Student: A valine on a strand of the target, carbon monoxide dehydrogenase from Chloroflexota, sits where a strand and a helix of this minibinder meet. How is the interface arranged around it?

The target sequence is: MKGEAMKLMGEVTIQAPRERVWNFLLDIEGMSRCIPALESLEAVVPHQQYRVTASVGLGTVKVRFNADVEWLELEPPKRALMKGHGTLPGSAGDATAEMVLSDGPHGSTRLTWWADVVVSGTIASLASRLMGSVTKKLTASFFDCVKRQIEV

The starting binder is: LPLIYIPVPVRDRGGGILTLETEVNDDNIESARALLREVAFAVAASEEEADRAVAEFERLLRENQ

Predicted starting complex, target first:
């Protein structure tokens, strides 16, 4: 099956110490509340593997998908690597993502992240065309929520 | 504001039904129509199934006016 590969990346500064940011992001129950697209989340292996159901918007049209997500590497409070495999009728996607936390000015945290995403099947071409704008909206919403939760 | 659900039979991976969800209002109806058509033709098992999905969308729009 031929896939469409995409590389995504971003950076955000959060006005909180690195340990507070790390603890929030790794608290899956708290952190997941910042993901409005998430419909359900179940731990398959506590603190390690999760099964999720989510909806992704392609503009005004949404599609529901299932995904398995797991942590591959954790270096508290600095670095986390994860992978995901998602499916929906006729299509599948695979992602690997990493985030890195470093110290910023005045006790802040700089978060940098990247993701490699491959989508295959009938939706692949559409996903490739729309992934940039979808990702921009989702990450903006997510990090705005994270900031509200942990910045004083 | 009505949520419209359109089931679309898809090809590949043993078939199946992909349900398209769209929220329609007076401000977005034309863009929603265009995008729903684009997605249906991209994923449907055949042009006949894509046309049927679009026709069903139009039918539901008329029923909700």
């Amino acid at each position: 099956m031929k896939g469409e590969a995409m590389k995504l990346m971003g950076e955000v500064t959060i006005q909180a110490p690195r340990e507070r940011v790390w603890n929030f992001l790794l608290d899956i129950e708290g952190m997941s509340r910042c993901i409005p697209a998430l419909e359900s989340l179940e731990a398959v292996v506590p603190h390690q593997q999760y099964r999720v159901t989510a909806s992704v918007g392609l503009g005004t049209v949404k599609v529901r998908f299932n995904a398995d997500v797991e942590w591959l590497e954790l270096e508290p409070p600095k670095r986390a690597l994860m992978k995901g495999h998602g499916t929906l009728p006729g299509s599948a996607g695979d992602a690997t993502a990493e985030m890195v936390l470093s110290d910023g000015p005045h006790g802040s945290t700089r978060l940098t992240w990247w993701a490699d995403v491959v989508v295959s099947g009938t939706i692949a071409s559409l996903a490739s065309r729309l992934m940039g704008s979808v990702t921009k909206k989702l990450t903006a919403s997510f990090f705005d929520c994270v900031k509200r939760q942990i910045e004083v | 504001l009505p949520l419209i659900y359109i089931p679309v039979p898809v090809r590949d991976r043993g078939g199946g039904i992909l349900t398209l969800e769209t929220e329609v209002n007076d401000d977005n109806i034309e863009s929603a129509r265009a995008l729903l058509r684009e997605v249906a033709f991209a994923v449907a098992a055949s042009e006949e199934e894509a046309d049927r999905a679009v026709a069903e969308f139009e039918r539901l729009l008329r029923e909700n006016q």

Tutor: That is target V61, which meets binder L20 and T22 from the second strand and L35 from the first helix. The binder strand also reaches target V63, L88 and P89, while the helix lies against target T122, L126 and R129. These structures are computed, so every effect on binding is a prediction rather than a measurement.

Student: With that design as the baseline, what does T22M do in the binder's second strand?

Tutor: Predicted affinity is about unchanged, so T22 stays. Threonine touches target V61 and hydrogen-bonds to the backbone of T60. Methionine keeps only the V61 contact, and perhaps its larger nonpolar surface offsets the missing bond.

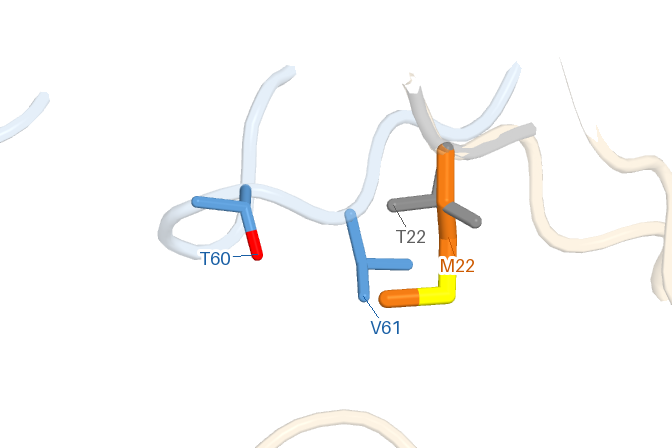
T22M beside target T60 and V61, with the old side chain in gray, the new one in orange and target residues in blue. Here and below, any dashes link polar atoms that lie close in one sampled model; the text follows the consensus of the predictions, so the two can differ.

Student: And L35I, in the first helix?

Tutor: Predicted affinity rises, and this variant becomes the baseline. Leucine rests against target G59 and V61, whereas isoleucine, which branches closer to the backbone, meets only V61. The contacts alone don't explain the gain.

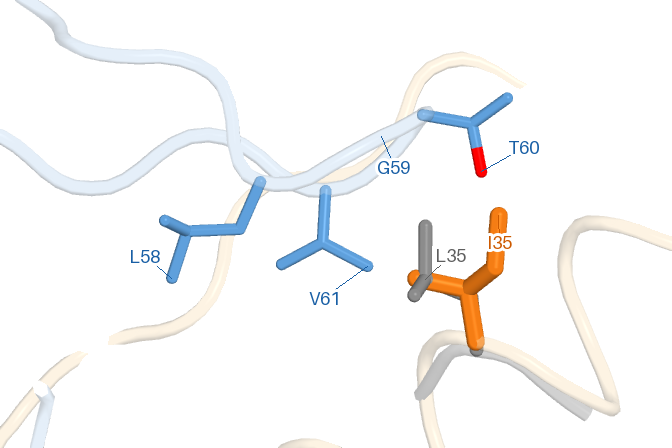
L35I with target L58, G59, T60 and V61.

Student: Back on the strand, how does T22H fare?

Tutor: It is predicted to bind far worse. Threonine lies against target V61 and bonds to the T60 backbone, but with histidine the binder has no reliable placement. A rigid, polar ring may fit poorly where flexible methionine can adapt.

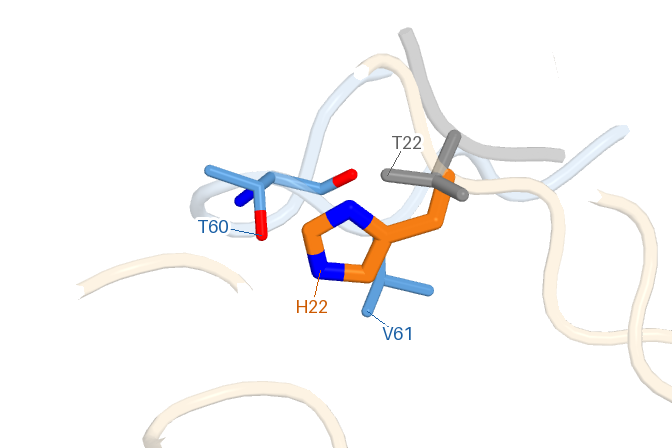
T22H near target T60 and V61.

Student: What about I35D, which puts a charge on the helix?

Tutor: Predicted affinity rises sharply, and D35 joins the baseline. Isoleucine touches only target V61. Aspartate instead meets G59 and hydrogen-bonds to both the backbone and side chain of T60, suggesting that this target loop suits a short hydrogen-bond acceptor. Elsewhere, binder V39 now reaches target V61, and binder R13 reaches target T122.

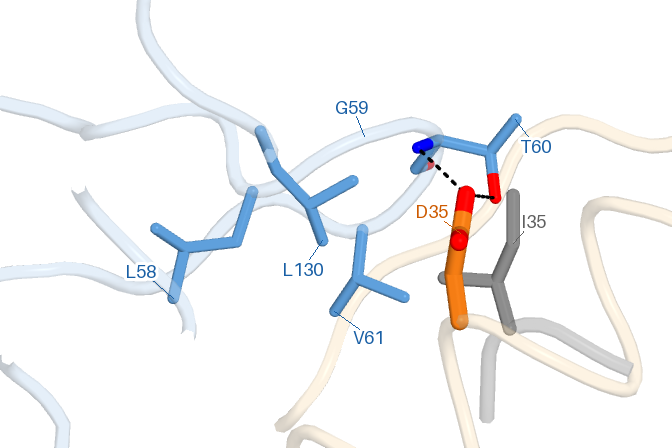
I35D with target L58, G59, T60, V61 and L130.

Student: Suppose D12V, on the first strand, comes together with T22S?

Tutor: The pair is predicted to bind better, and both carry forward. Position 12 touches target P89 before and after, while position 22 only grazes target T60 and V61 either way. Binder D35 and V43 gain contact with target T60 and T122 respectively, and binder R13 draws away from target P89, G90 and T122. Valine plausibly suits proline's nonpolar ring better than aspartate does, but neither mutation can be credited alone.

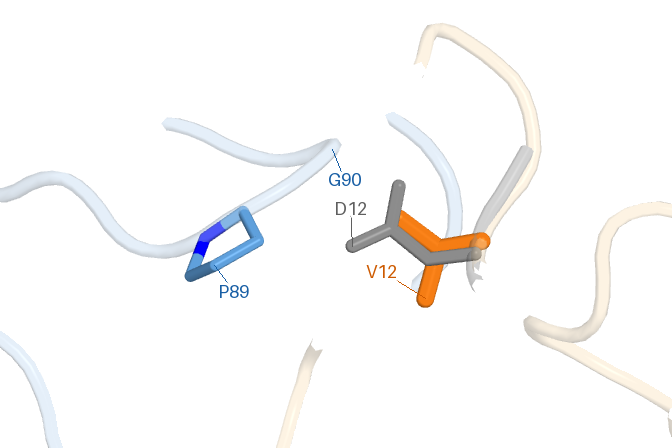
D12V near target P89 and G90, with the old binder laid onto the new pose.

Student: How about E21D on the second strand with L36H on the first helix?

Tutor: Predicted affinity falls steeply, and the bound arrangement becomes uncertain. In the baseline, binder E21 pairs backbone to backbone with target K62 and forms a salt bridge with R64, while binder L36 touches target V61. Aspartate may be too short for the bridge, or histidine too polar for the valine; the effects can't be separated.

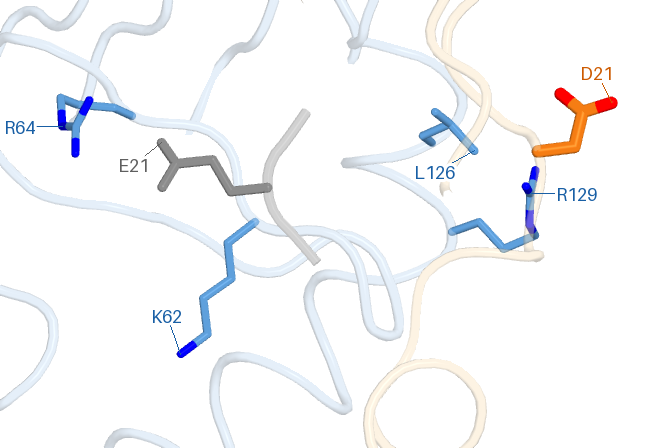
E21D laid onto the earlier design's pose, with target K62, R64, L126 and R129.

Student: What happens with R13L in the binder's loop and G16W on its second strand?

Tutor: This variant is predicted to bind much worse. The original residues only brush the target, R13 at G90 and T122, and G16 at P89. With both replaced, the binder can't be placed with confidence. Losing glycine's flexibility near the turn might distort the strands, though either mutation could be responsible.

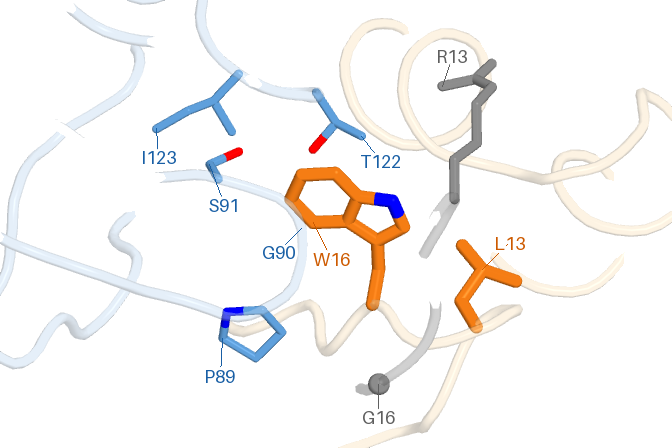
G16W and R13L laid onto the earlier design's pose, with target P89, G90, S91, T122 and I123.

Student: And E38A, in the first helix?

Tutor: Predicted affinity falls. Glutamate lies against target L126 and forms a salt bridge with R129, while alanine makes no consistent contact. The long acidic side chain seems to offer both a carbon stem for the leucine and a charged tip for the arginine.

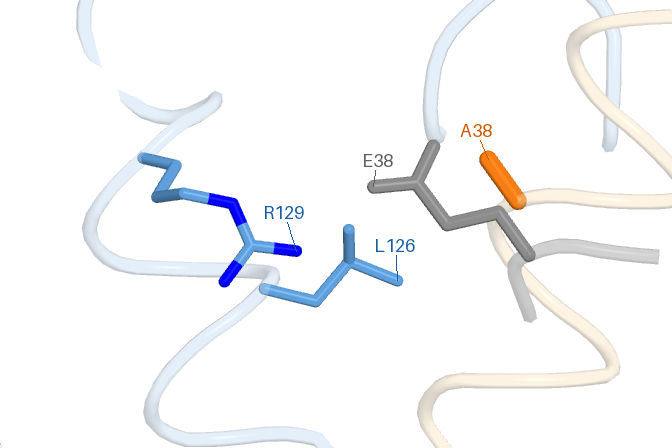
E38A with target L126 and R129.

Student: What does E21M do on the second strand?

Tutor: It brings a large fall in predicted affinity, with no dependable pose. Methionine could in principle keep the backbone bond to target K62, but it cannot replace glutamate's salt bridge to R64. Together with the variant containing E21D, this suggests that charge matters here, and possibly reach as well.

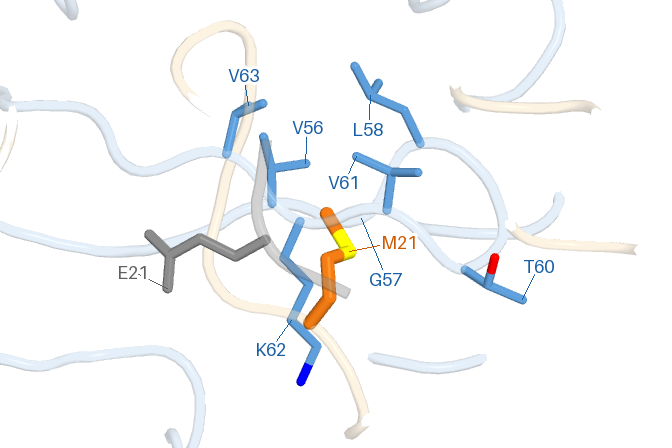
E21M laid onto the earlier design's pose, with target residues V56 through V63.

Student: Next door, what about L20Y?

Tutor: The binder is predicted to bind far worse. Leucine sits against target V61, and with tyrosine the placement is unreliable. The larger ring and its hydroxyl may not fit where the binder and target strands meet.

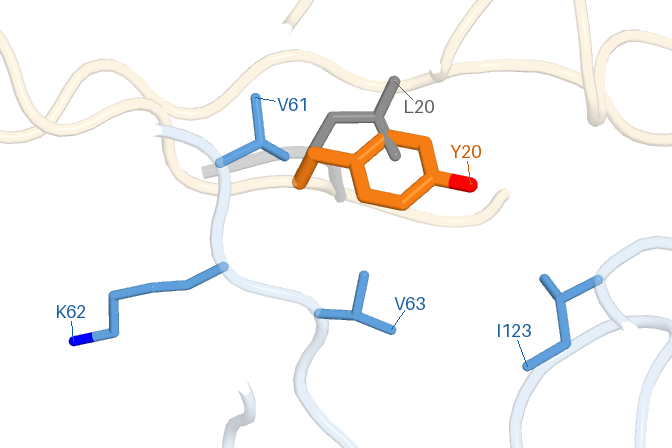
L20Y with target V61, K62, V63 and I123.

Student: How does L18V compare, on the same strand?

Tutor: Predicted affinity falls sharply. Leucine spans target V63, L88 and P89. Valine keeps L88 and P89 but loses V63, and a new backbone hydrogen bond between binder R13 and target T122 doesn't compensate. Being nonpolar is apparently not enough without the length to span this patch.

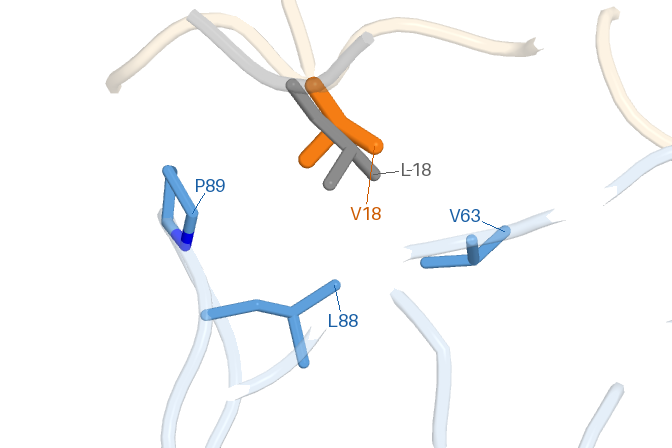
L18V with target V63, L88 and P89.

Student: What if D35R reverses the charge at that helix position?

Tutor: That variant is predicted to bind much worse, and its position on the target is unresolved. Aspartate fits against target G59 and hydrogen-bonds with T60. Arginine is far longer and its side chain donates hydrogen bonds rather than accepting them, so it probably cannot reproduce that arrangement.

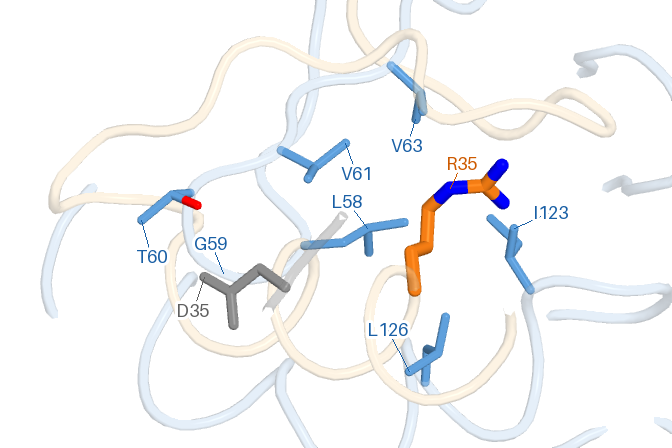
D35R laid onto the earlier design's pose, with target L58 through V61, V63, I123 and L126.

Student: And V12I on the first strand together with D35Y?

Tutor: Predicted affinity falls. Isoleucine touches target P89 as valine does. Tyrosine still meets target G59 and T60 and extends to L130, but aspartate's hydrogen bonds to T60 are gone. Their loss is a likely cause, although V12I may contribute.

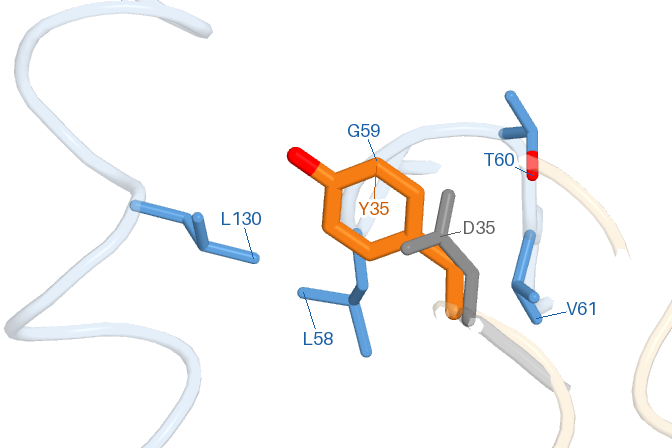
D35Y with target L58, G59, T60, V61 and L130.

Student: Further along the first helix, what comes of A42F?

Tutor: A steep fall in predicted affinity. Alanine touches target L126. Phenylalanine keeps that contact and adds S125, and binder E23 gains a backbone bond with target T60. Those additions don't explain the result, though the bulky ring might keep the helix from seating closely.

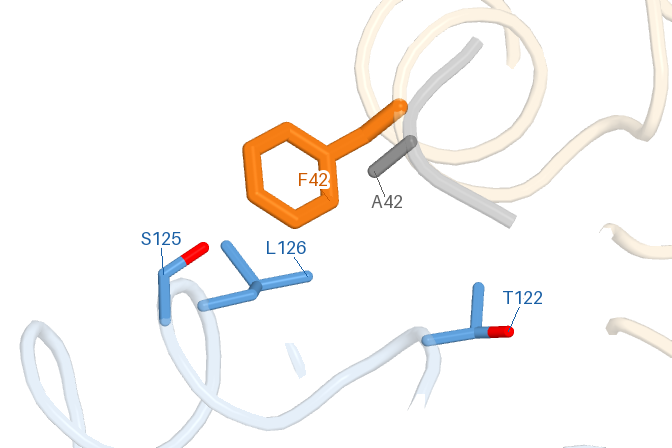
A42F with target T122, S125 and L126.

Student: Returning to the second strand, how does L18K do?

Tutor: It is predicted to bind far worse, with no trustworthy placement. Lysine has length, but it brings a charge to the nonpolar patch that leucine covers, target V63, L88 and P89. Read alongside L18V, this suggests the position needs both reach and hydrophobicity.

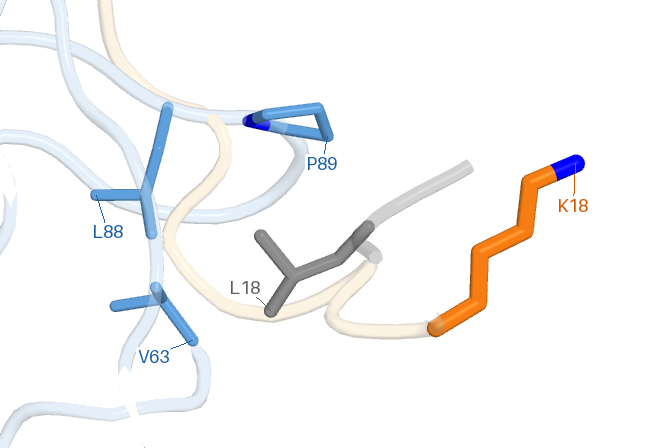
L18K laid onto the earlier design's pose, with target V63, L88 and P89.

Student: What about E56Q, in the binder's second helix?

Tutor: Predicted affinity holds about level, and the baseline keeps E56. Neither glutamate nor glutamine makes lasting contact with the target, which is probably why removing the charge matters so little.

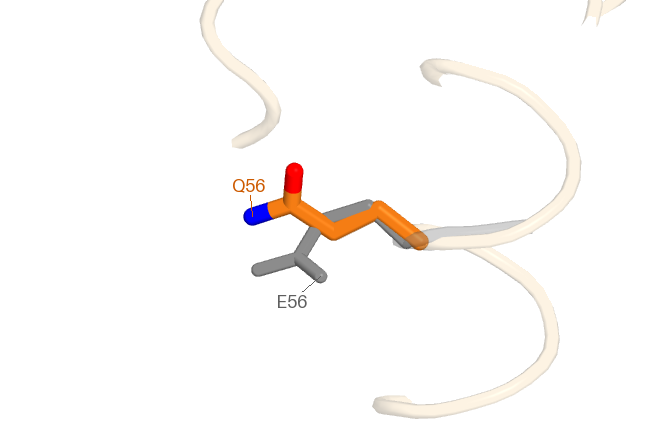
E56Q, with no target residue close enough to be drawn.

Student: And D35L, restoring the starting residue there?

Tutor: It is predicted to bind worse. Leucine touches target G59 and V61 but gives up the hydrogen bonds to T60. Binder L36 loses target V61, and binder V39 loses target L58 and V61, although binder E23 and A32 pick up contacts with target T60. This single mutation supports the idea that aspartate both bonds to the loop and helps seat the helix.

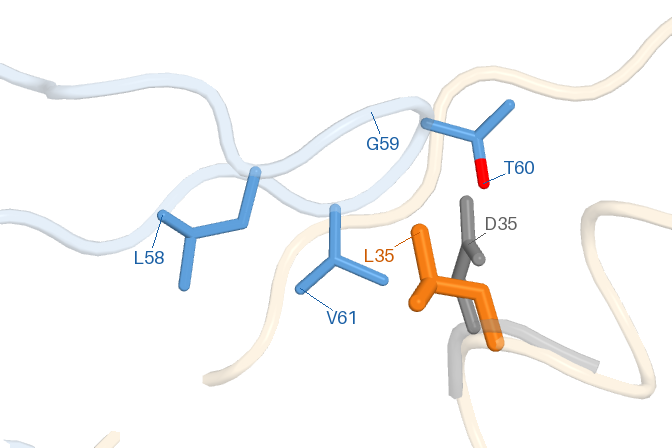
D35L with target L58, G59, T60 and V61.

Student: What is the effect of V43E, in the first helix?

Tutor: Predicted affinity falls a long way. Valine rests against target T122. Glutamate keeps that contact, adds a hydrogen bond to T122, and reaches I123 and L126. The likely cost is holding a charge against those nonpolar side chains, which the extra contacts may not repay.

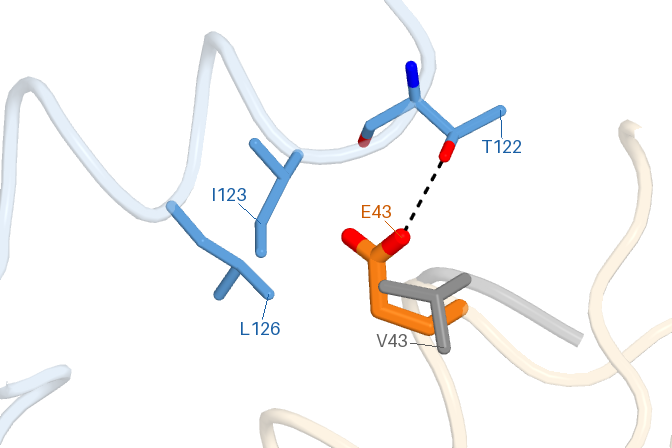
V43E with target T122, I123 and L126.

Student: How does V12I fare when paired with D35T?

Tutor: The pair is predicted to bind worse. Position 12 still touches target P89, while threonine meets target V61 in place of aspartate's contacts with G59 and T60. Binder E23 gains contacts with target T60 and K62, and binder A32 with T60, but binder L18 loses target P89. A hydroxyl seems a poor substitute for the carboxylate, though V12I's share is unknown.

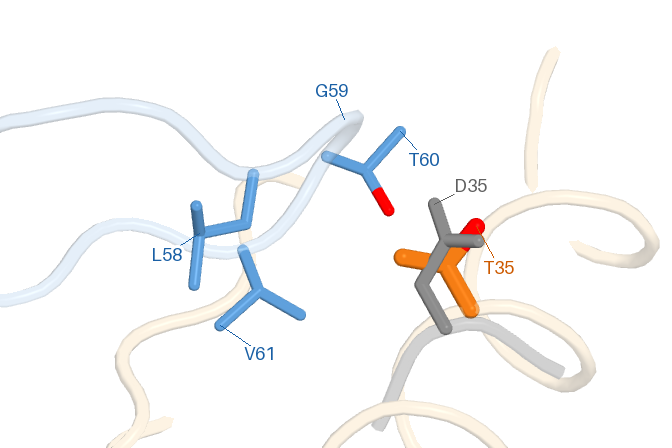
D35T with target L58, G59, T60 and V61.

Student: Which design comes out best overall?

Tutor: The one carrying D12V, T22S and L35D relative to the start, and it is predicted to bind far better than that design, with a confidently modelled interface.

Its sequence is: LPLIYIPVPVRVRGGGILTLESEVNDDNIESARADLREVAFAVAASEEEADRAVAEFERLLRENQ

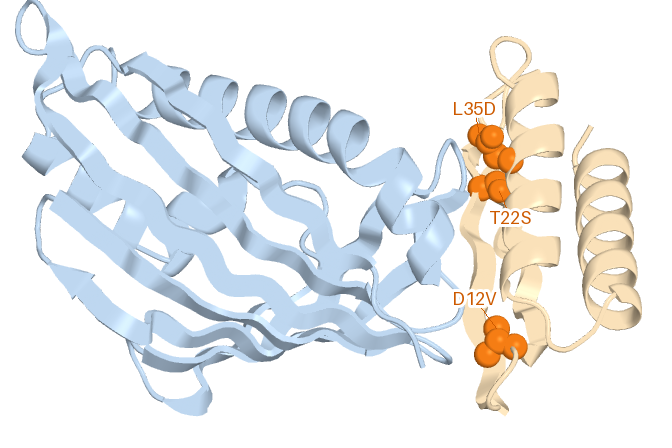
The whole final complex, with the target in pale blue, the binder in pale orange and side chains that differ from the start as orange spheres.

Student: So what does this target want from a binder?

Tutor: The predictions favor a strand that pairs with the target's backbone at K62, with a helix lying alongside. On that binder strand, they favor leucine at 18 to span target V63, L88 and P89, leucine at 20 against target V61, and glutamate at 21 to reach target R64. Binder V12 and S22 are favored as a pair, with their separate roles unresolved.

On the binder helix, the clearest preference is aspartate at 35, hydrogen-bonding to the target loop at T60. Glutamate at 38 pairs with target R129, while binder L36, V39, A42 and V43 form a compact nonpolar face for target L58, V61, T122 and L126.

The predictions argue against aromatic bulk at binder positions 20 and 42, histidine at 22, a charge at 18 or 43, a shorter side chain at 18, and giving up the acids at 21, 35 or 38. They favor side chains that match the local size and polarity, even over ones that touch more of the target.